Edits to a nanobody against a PemK/MazF family toxin

This site asks a binder to satisfy three kinds of chemistry at once: hydrophobic side chains on strands, loops with exposed hydrogen-bonding groups, and positively charged lysine and arginine. The target is a PemK/MazF family toxin of a type II toxin-antitoxin system from a Campylobacteraceae bacterium. Nothing is measured in a laboratory; structures and outcomes alike are computed.

Target sequence: MKRIEQGDIYLVNFGRKYNSEIGKIRPAVIVQHDMLNRTLPHVRYKGVLVVPLTTDDVITEYKITVSKRENLHKDSFIIANWICTIDYTHILFEKGRLTKLRAQEIEELKKRICALM

Starting nanobody: QVQLVETGGGSVQAGDSLTLSCAASERIDYFKVLGWYRQVPGKEREPVAALEVFDDKTNYADSVEGRFTISRDNAKNTMYLRMSSLKPEDTAVYYCAAIDIASFSSDPDYWGQGTQVTVSS

Modelled complex:
Amino acid sequence: MKRIEQGDIYLVNFGRKYNSEIGKIRPAVIVQHDMLNRTLPHVRYKGVLVVPLTTDDVITEYKITVSKRENLHKDSFIIANWICTIDYTHILFEKGRLTKLRAQEIEELKKRICALM
Amino acid sequence: QVQLVETGGGSVQAGDSLTLSCAASERIDYFKVLGWYRQVPGKEREPVAALEVFDDKTNYADSVEGRFTISRDNAKNTMYLRMSSLKPEDTAVYYCAAIDIASFSSDPDYWGQGTQVTVSS
């Protein structure tokens, strides 16, 4: 079973969640704690908490900018309230990890997610 | 930095076939849509063909449907436009284009430099 870590960015198959075939596969960041990631082999329901990325510059206070890097070729945004759970098998591991958020970016994302509640 | 480079343009006679190639500097999987556009001087750049990378669905302009075919070769990081039954009105600068995997927009994020196709009657 492929290990995942908080802050990893993979391609994820979201299905038709965004009312477009174009939105079916998107980059997404793994936001859940690494303690949860380590338990995935041992749990029946392998839900993974993620937030998709977009290159669309949406005006919102819940946005985090992710500058281009490694295999993320444009400045992108994480819209914290787009957080959702996906099945572990929807992560496209064969396409490789695109990149990983920096620790500071992970901390900022957690703050924006917490601010939603 | 993503780069797209077209090759295969040139001059041909009406009724001929021509295949354009577009090499990408990155894996095709980093795009969601591959496309070809064309531009005649004094007019806006217009879409010609599009291919959705993950399900291979294609779309064509009405003026080229049945004559043009978009395709790709992932191993070579290359997309193609096979043009058959060419007409003088197909004369234009052809651009390859791609939409980033993270975009929700239908507007291309990356463009090639363009290659001239000229069709004589």

Numbering is sequential along each chain, with no antibody scheme. Initially, the binder's CDR1 loop meets target I22, N71, H73 and K95, CDR2 meets target I25, and CDR3 spans target L11, R26, P27, T54, T55, K74 and W82. Every edit is made in the binder, on the best design so far, called the incumbent.

Variant 1. S103D with F104Y, in CDR3, merits a look because it is predicted to impair binding severely. In the incumbent, binder S103 makes a backbone hydrogen bond to target R26, and binder F104 rests against target R26, T54 and W82. The variant cannot be placed reliably, and neither edit can be singled out.

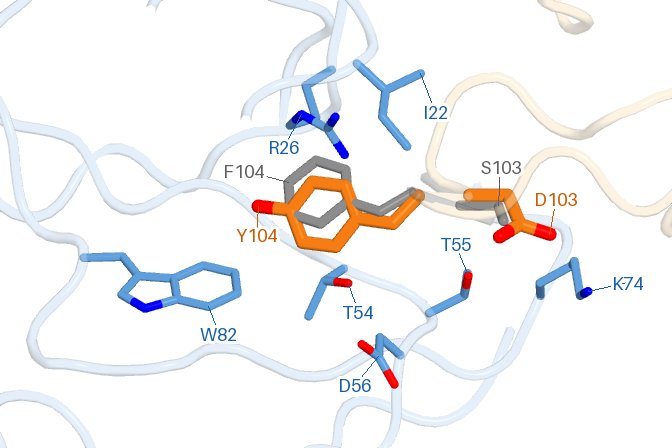
S103D and F104Y near target R26, T54 and W82, with old side chains gray, new ones orange and target residues blue. Dashes in these pictures mark polar contacts in a single prediction; a bond that most other predictions lack is treated as absent in the text.

Variant 2. F54H in CDR2, with Y110E in CDR3, greatly weakens modelled binding. Binder F54 lies against target I25, and binder Y110 against target K74. Both replacements are more polar and may cover these side chains poorly, but no dependable pose emerges to test that idea.

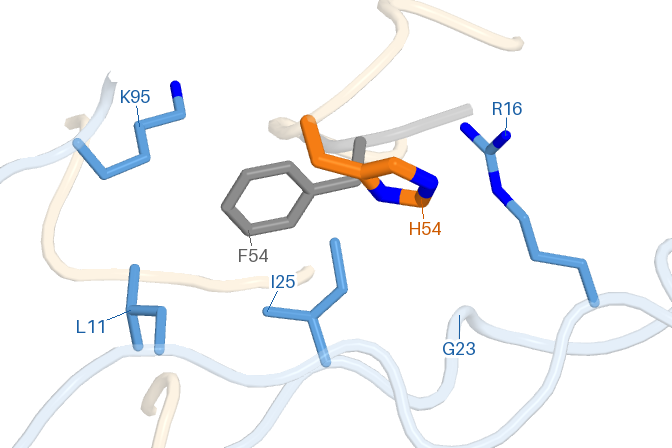
F54H near target L11, G23 and I25.

Variant 3. The F54N and Y110W edits leave predicted affinity about the same. Binder N54 still touches target I25 and adds a hydrogen bond to the target G23 backbone, while binder W110 covers target H73 as well as K74. The extra contacts bring no clear benefit, so the incumbent stays.

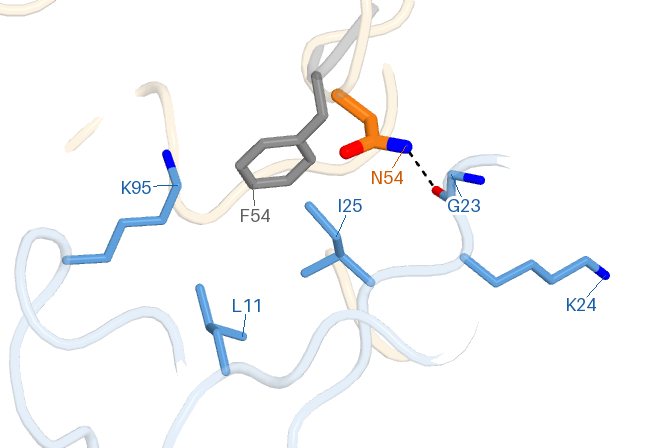
F54N near target G23, K24 and I25.

Variant 4. S103E with F104E deserves attention because it is expected to impair binding. Glutamates might seem suited to target R26, but they replace a compact serine and a ring that also covers target T54 and W82. With the pose uncertain, the cause remains open.

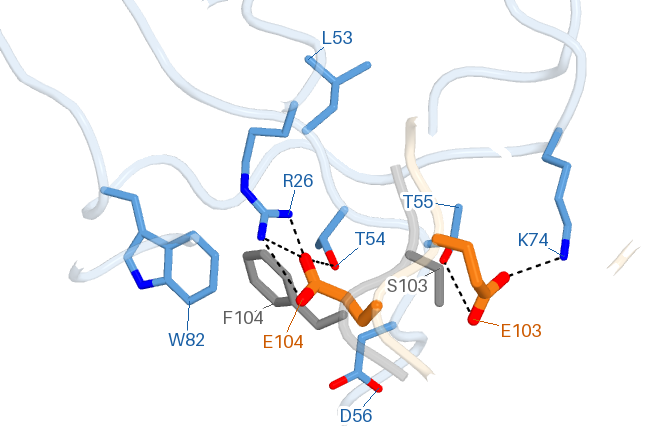
S103E and F104E near target R26, T54 and W82.

Variant 5. Two CDR3 edits, A102H and S105K, sharply weaken predicted binding. Binder A102 fits against target P27 and T54 and pairs backbone to backbone with target T55, whereas binder S105 only grazes target D56. Histidine may be too bulky for so close an approach, though no trustworthy pose shows this and the lysine could contribute.

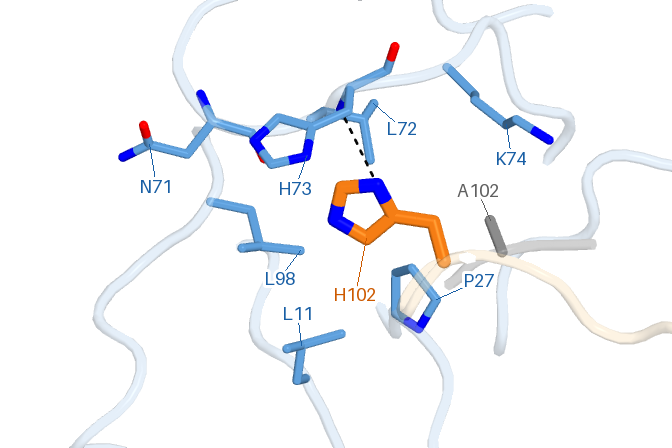
A102H near target L11, P27 and K74.

Variant 6. The CDR1 edit K32T heavily compromises computed affinity. Binder K32 lies along target I22 and hydrogen-bonds to its backbone, despite the nearby positive charge of target R26. The variant has no reliable pose, suggesting that in this incumbent the long side chain gives more than the repulsion takes.

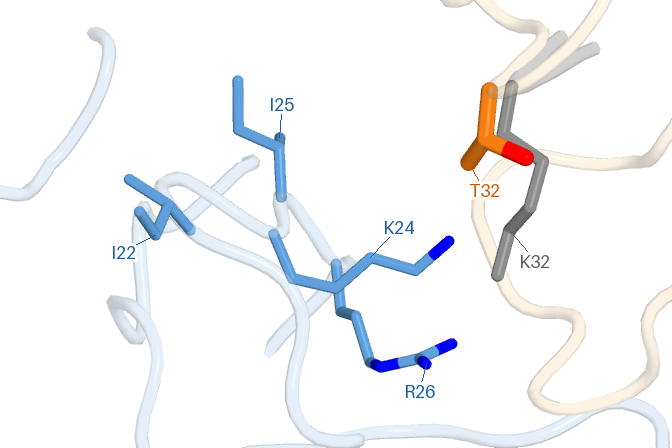
K32T near target I22, I25 and R26.

Variant 7. F54Y with A102T is of interest because it is predicted to impair binding greatly. One edit adds a hydroxyl beside target I25; the other adds a branched side chain against target P27 and T54. Crowding at binder 102 would agree with variant 5, but the pose is unresolved and the edits are not separated.

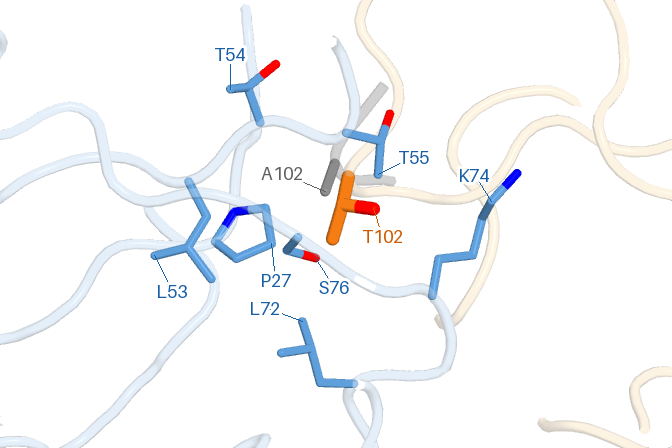
A102T near target P27, T54 and T55.

Variant 8. In CDR1, Y30L greatly strengthens predicted binding and becomes the incumbent. Binder Y30 hydrogen-bonds to target N71 and leans on N71 and H73; leucine gives up the bond, keeps N71 and reaches target L98. That hydrophobic match plausibly seats the loop better. Binder F31 now meets target H73 and binder K32 bonds to the target I25 backbone, although some packing on target K74 and K95 is lost.

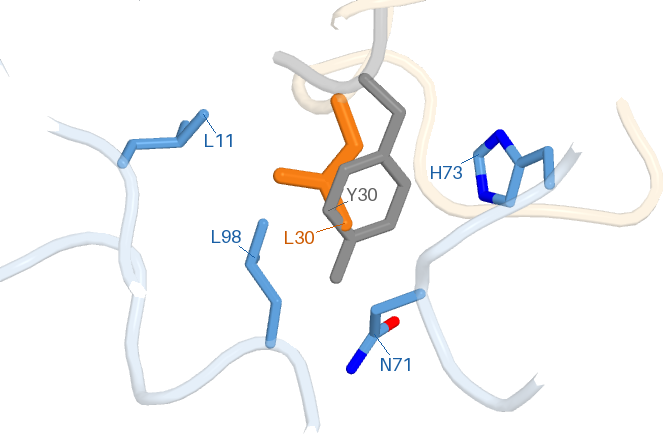
Y30L near target N71, H73 and L98.

Variant 9. The L30V and F104Y edits severely compromise expected affinity. The shorter binder V30 loses target N71 and L98 and only brushes H73. Binder Y104 keeps target R26, T54 and W82 but loses Y18 and G23, and binder K32 loses both bonds to the target backbone. Insufficient reach at binder 30 is a plausible contributor.

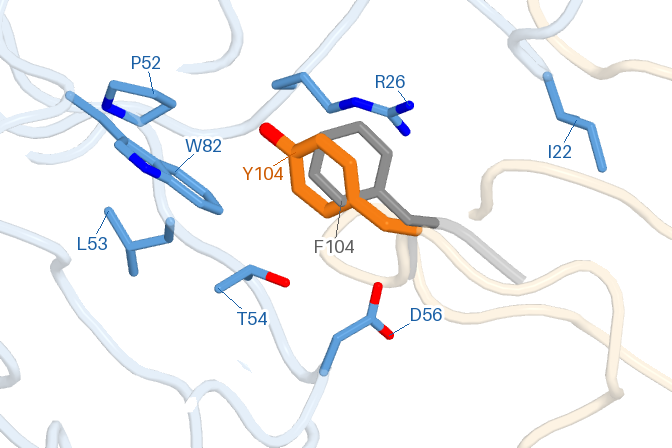
F104Y near target R26, T54 and W82.

Variant 10. D29N, in CDR1, bears examining because it greatly impairs modelled binding. Binder D29 forms a salt bridge with target K95, a helix residue that the neutral asparagine scarcely touches. Binder R27 also trades its bond to that lysine's backbone for one to target N71. Since the side chains are similar in size, the charge probably matters.

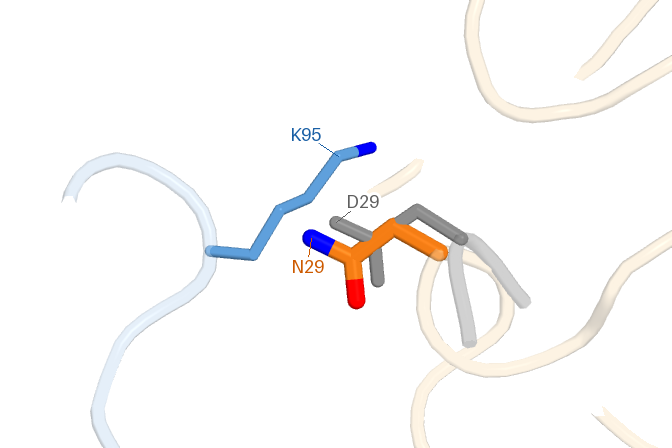
D29N near target K95.

Variant 11. The CDR1 pair E26T and K32T strengthens predicted binding and is carried forward. Binder T26 adds a hydrogen bond to target H73, which the glutamate only lay against. Binder T32 holds no steady contact, shedding both the backbone bonds and the repulsion from target R26, while binder D100 and D109 gain packing on target K74. The contrast with variant 6 suggests that the effect of K32T depends on its neighbours, now L30 and T26.

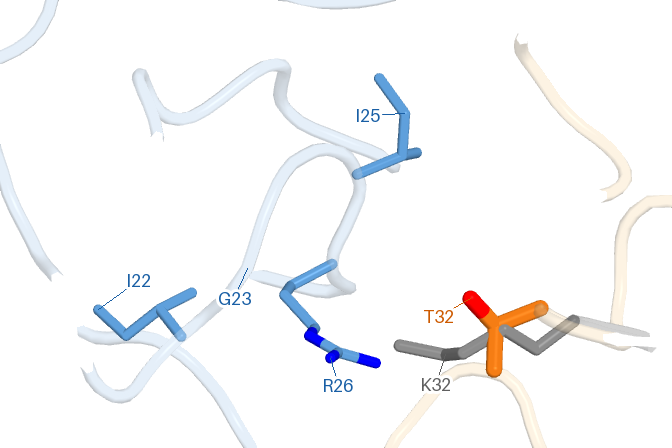
K32T near target I22, I25 and R26.

Variant 12. The T26L and D100E edits sharply compromise computed affinity. Binder L26 still touches target H73 but cannot hydrogen-bond to it. In CDR3, the longer binder E100 reaches target T55 as well as K74, while binder D109 and Y110 lose their packing on K74. Either change could account for the decline.

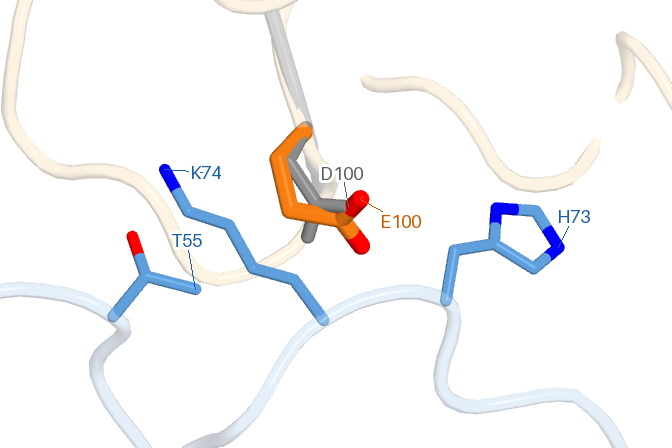
D100E near target T55, H73 and K74.

Variant 13. F54Y with F104S is worth a look because it is predicted to improve binding, making it the incumbent. Binder Y54 keeps the contact with target I25. Binder S104 abandons the ring's contacts with target E21, I22, R26, T54 and W82, instead bonding to target T55 through backbone and side chain and touching D56. A small hydroxyl may suit this polar loop, although the credit belongs to the pair.

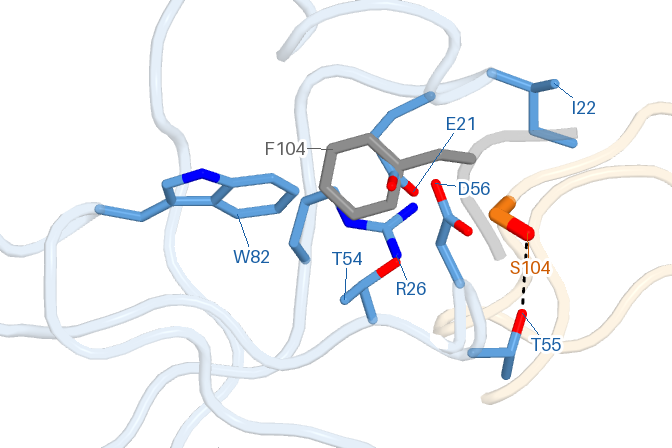
F104S near target R26, T55 and D56.

Variant 14. D29P in CDR1, with S106T in CDR3, greatly weakens expected binding. Proline removes the charge that pairs with target K95 and constrains the backbone, while binder S106 only skims target I22. No convincing pose results, but loss of the salt bridge would be consistent with variant 10.

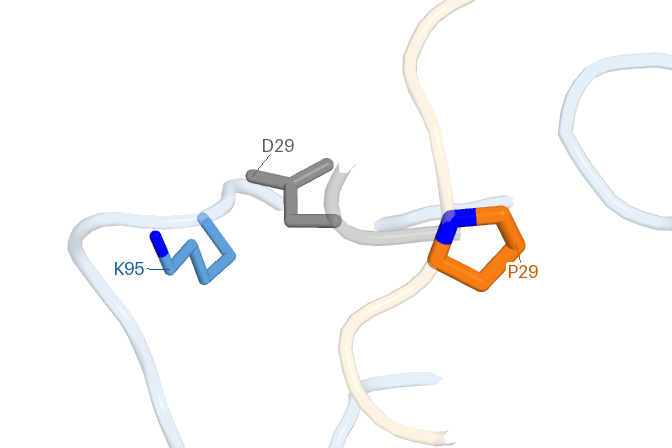
D29P near target K95, with the variant laid onto the earlier design's pose.

Variant 15. The V33F and Y54F edits compromise predicted affinity. In CDR1, binder V33 barely reaches target I22, and phenylalanine finds no lasting partner. Binder F54 still covers target I25, yet binder S104 loses its backbone bond to target T55 and its contact with D56. The local contacts do not explain this distant effect.

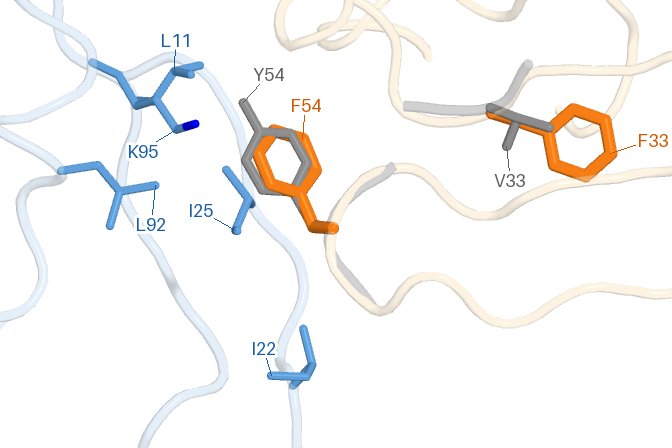
V33F and Y54F near target L11, I22 and I25.

Variant 16. S103K repays attention because it severely impairs computed binding. The serine's backbone bond to target R26 disappears, and the lysine only grazes target R26, T55 and D56. Binder S104 also loses its backbone bond to target T55, gaining a bond to R26. As acidic replacements fare poorly too, albeit in paired edits, a need for compactness fits better than charge alone.

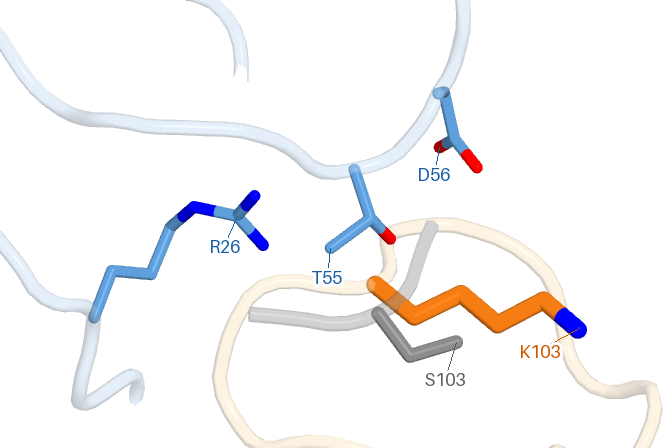
S103K near target R26, T55 and D56.

Variant 17. In CDR3, S105W weakens modelled binding. The serine makes only glancing contact with target I22, and tryptophan does no more with target T55 and D56. Binder S104 even gains a hydrogen bond to target T54, so the contacts leave the loss unexplained.

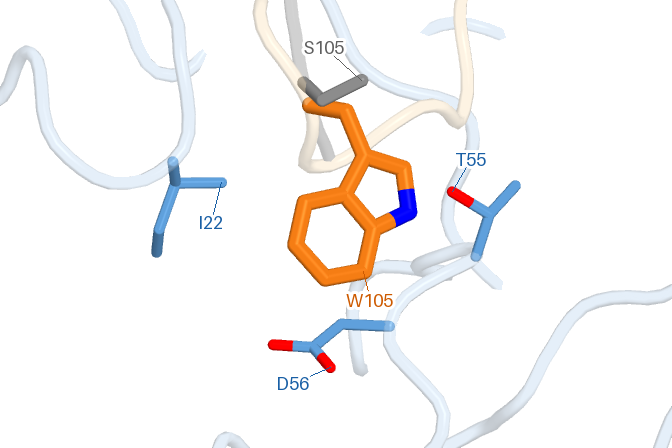
S105W near target I22, T55 and D56.

Variant 18. The Y54R edit heavily compromises predicted affinity. Binder R54 still lies on target I25, but binder S104 loses its backbone bond to target T55. A positive charge may be unwelcome beside this hydrophobic residue on a basic surface, whereas neutral asparagine is tolerated in variant 3.

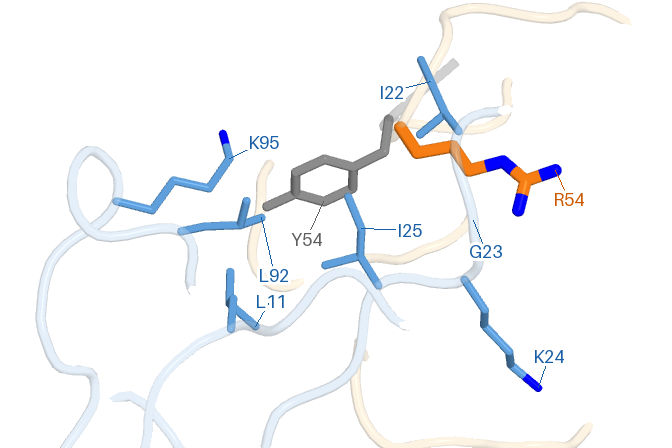
Y54R near target I25, K24 and K95.

The best design overall is variant 13, carrying E26T, Y30L, K32T, F54Y and F104S. It is predicted to bind far better than the start, with a confidently modelled interface.

Final nanobody: QVQLVETGGGSVQAGDSLTLSCAASTRIDLFTVLGWYRQVPGKEREPVAALEVYDDKTNYADSVEGRFTISRDNAKNTMYLRMSSLKPEDTAVYYCAAIDIASSSSDPDYWGQGTQVTVSS

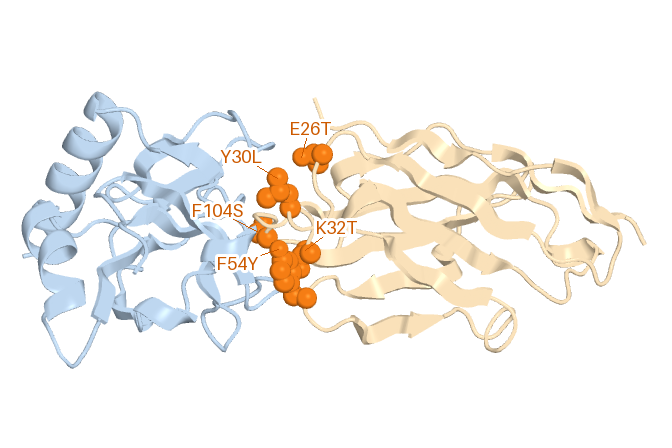
The final complex, with the target pale blue, the binder pale orange and side chains that differ from the start as orange spheres.

The predictions favor an acidic side chain at binder 29 for target K95 and a leucine at binder 30 long enough to reach target L98; single edits support both. Paired edits favor threonine at binder 26, bonded to target H73, and tyrosine at binder 54, against target I25. Threonine at binder 32 fares well only alongside L30 and T26.

In CDR3, the favored arrangement sets hydrophobic I101 against target L11, I25 and P27, followed by small residues at binder 102 to 104 that hydrogen-bond to target R26 and T55. Binder D100, D109 and Y110 surround target K74, with D109 supplying the salt bridge. The predictions discourage neutralizing binder 29, placing positive charge at binder 54 or 103, and enlarging binder 102, 103 or 105.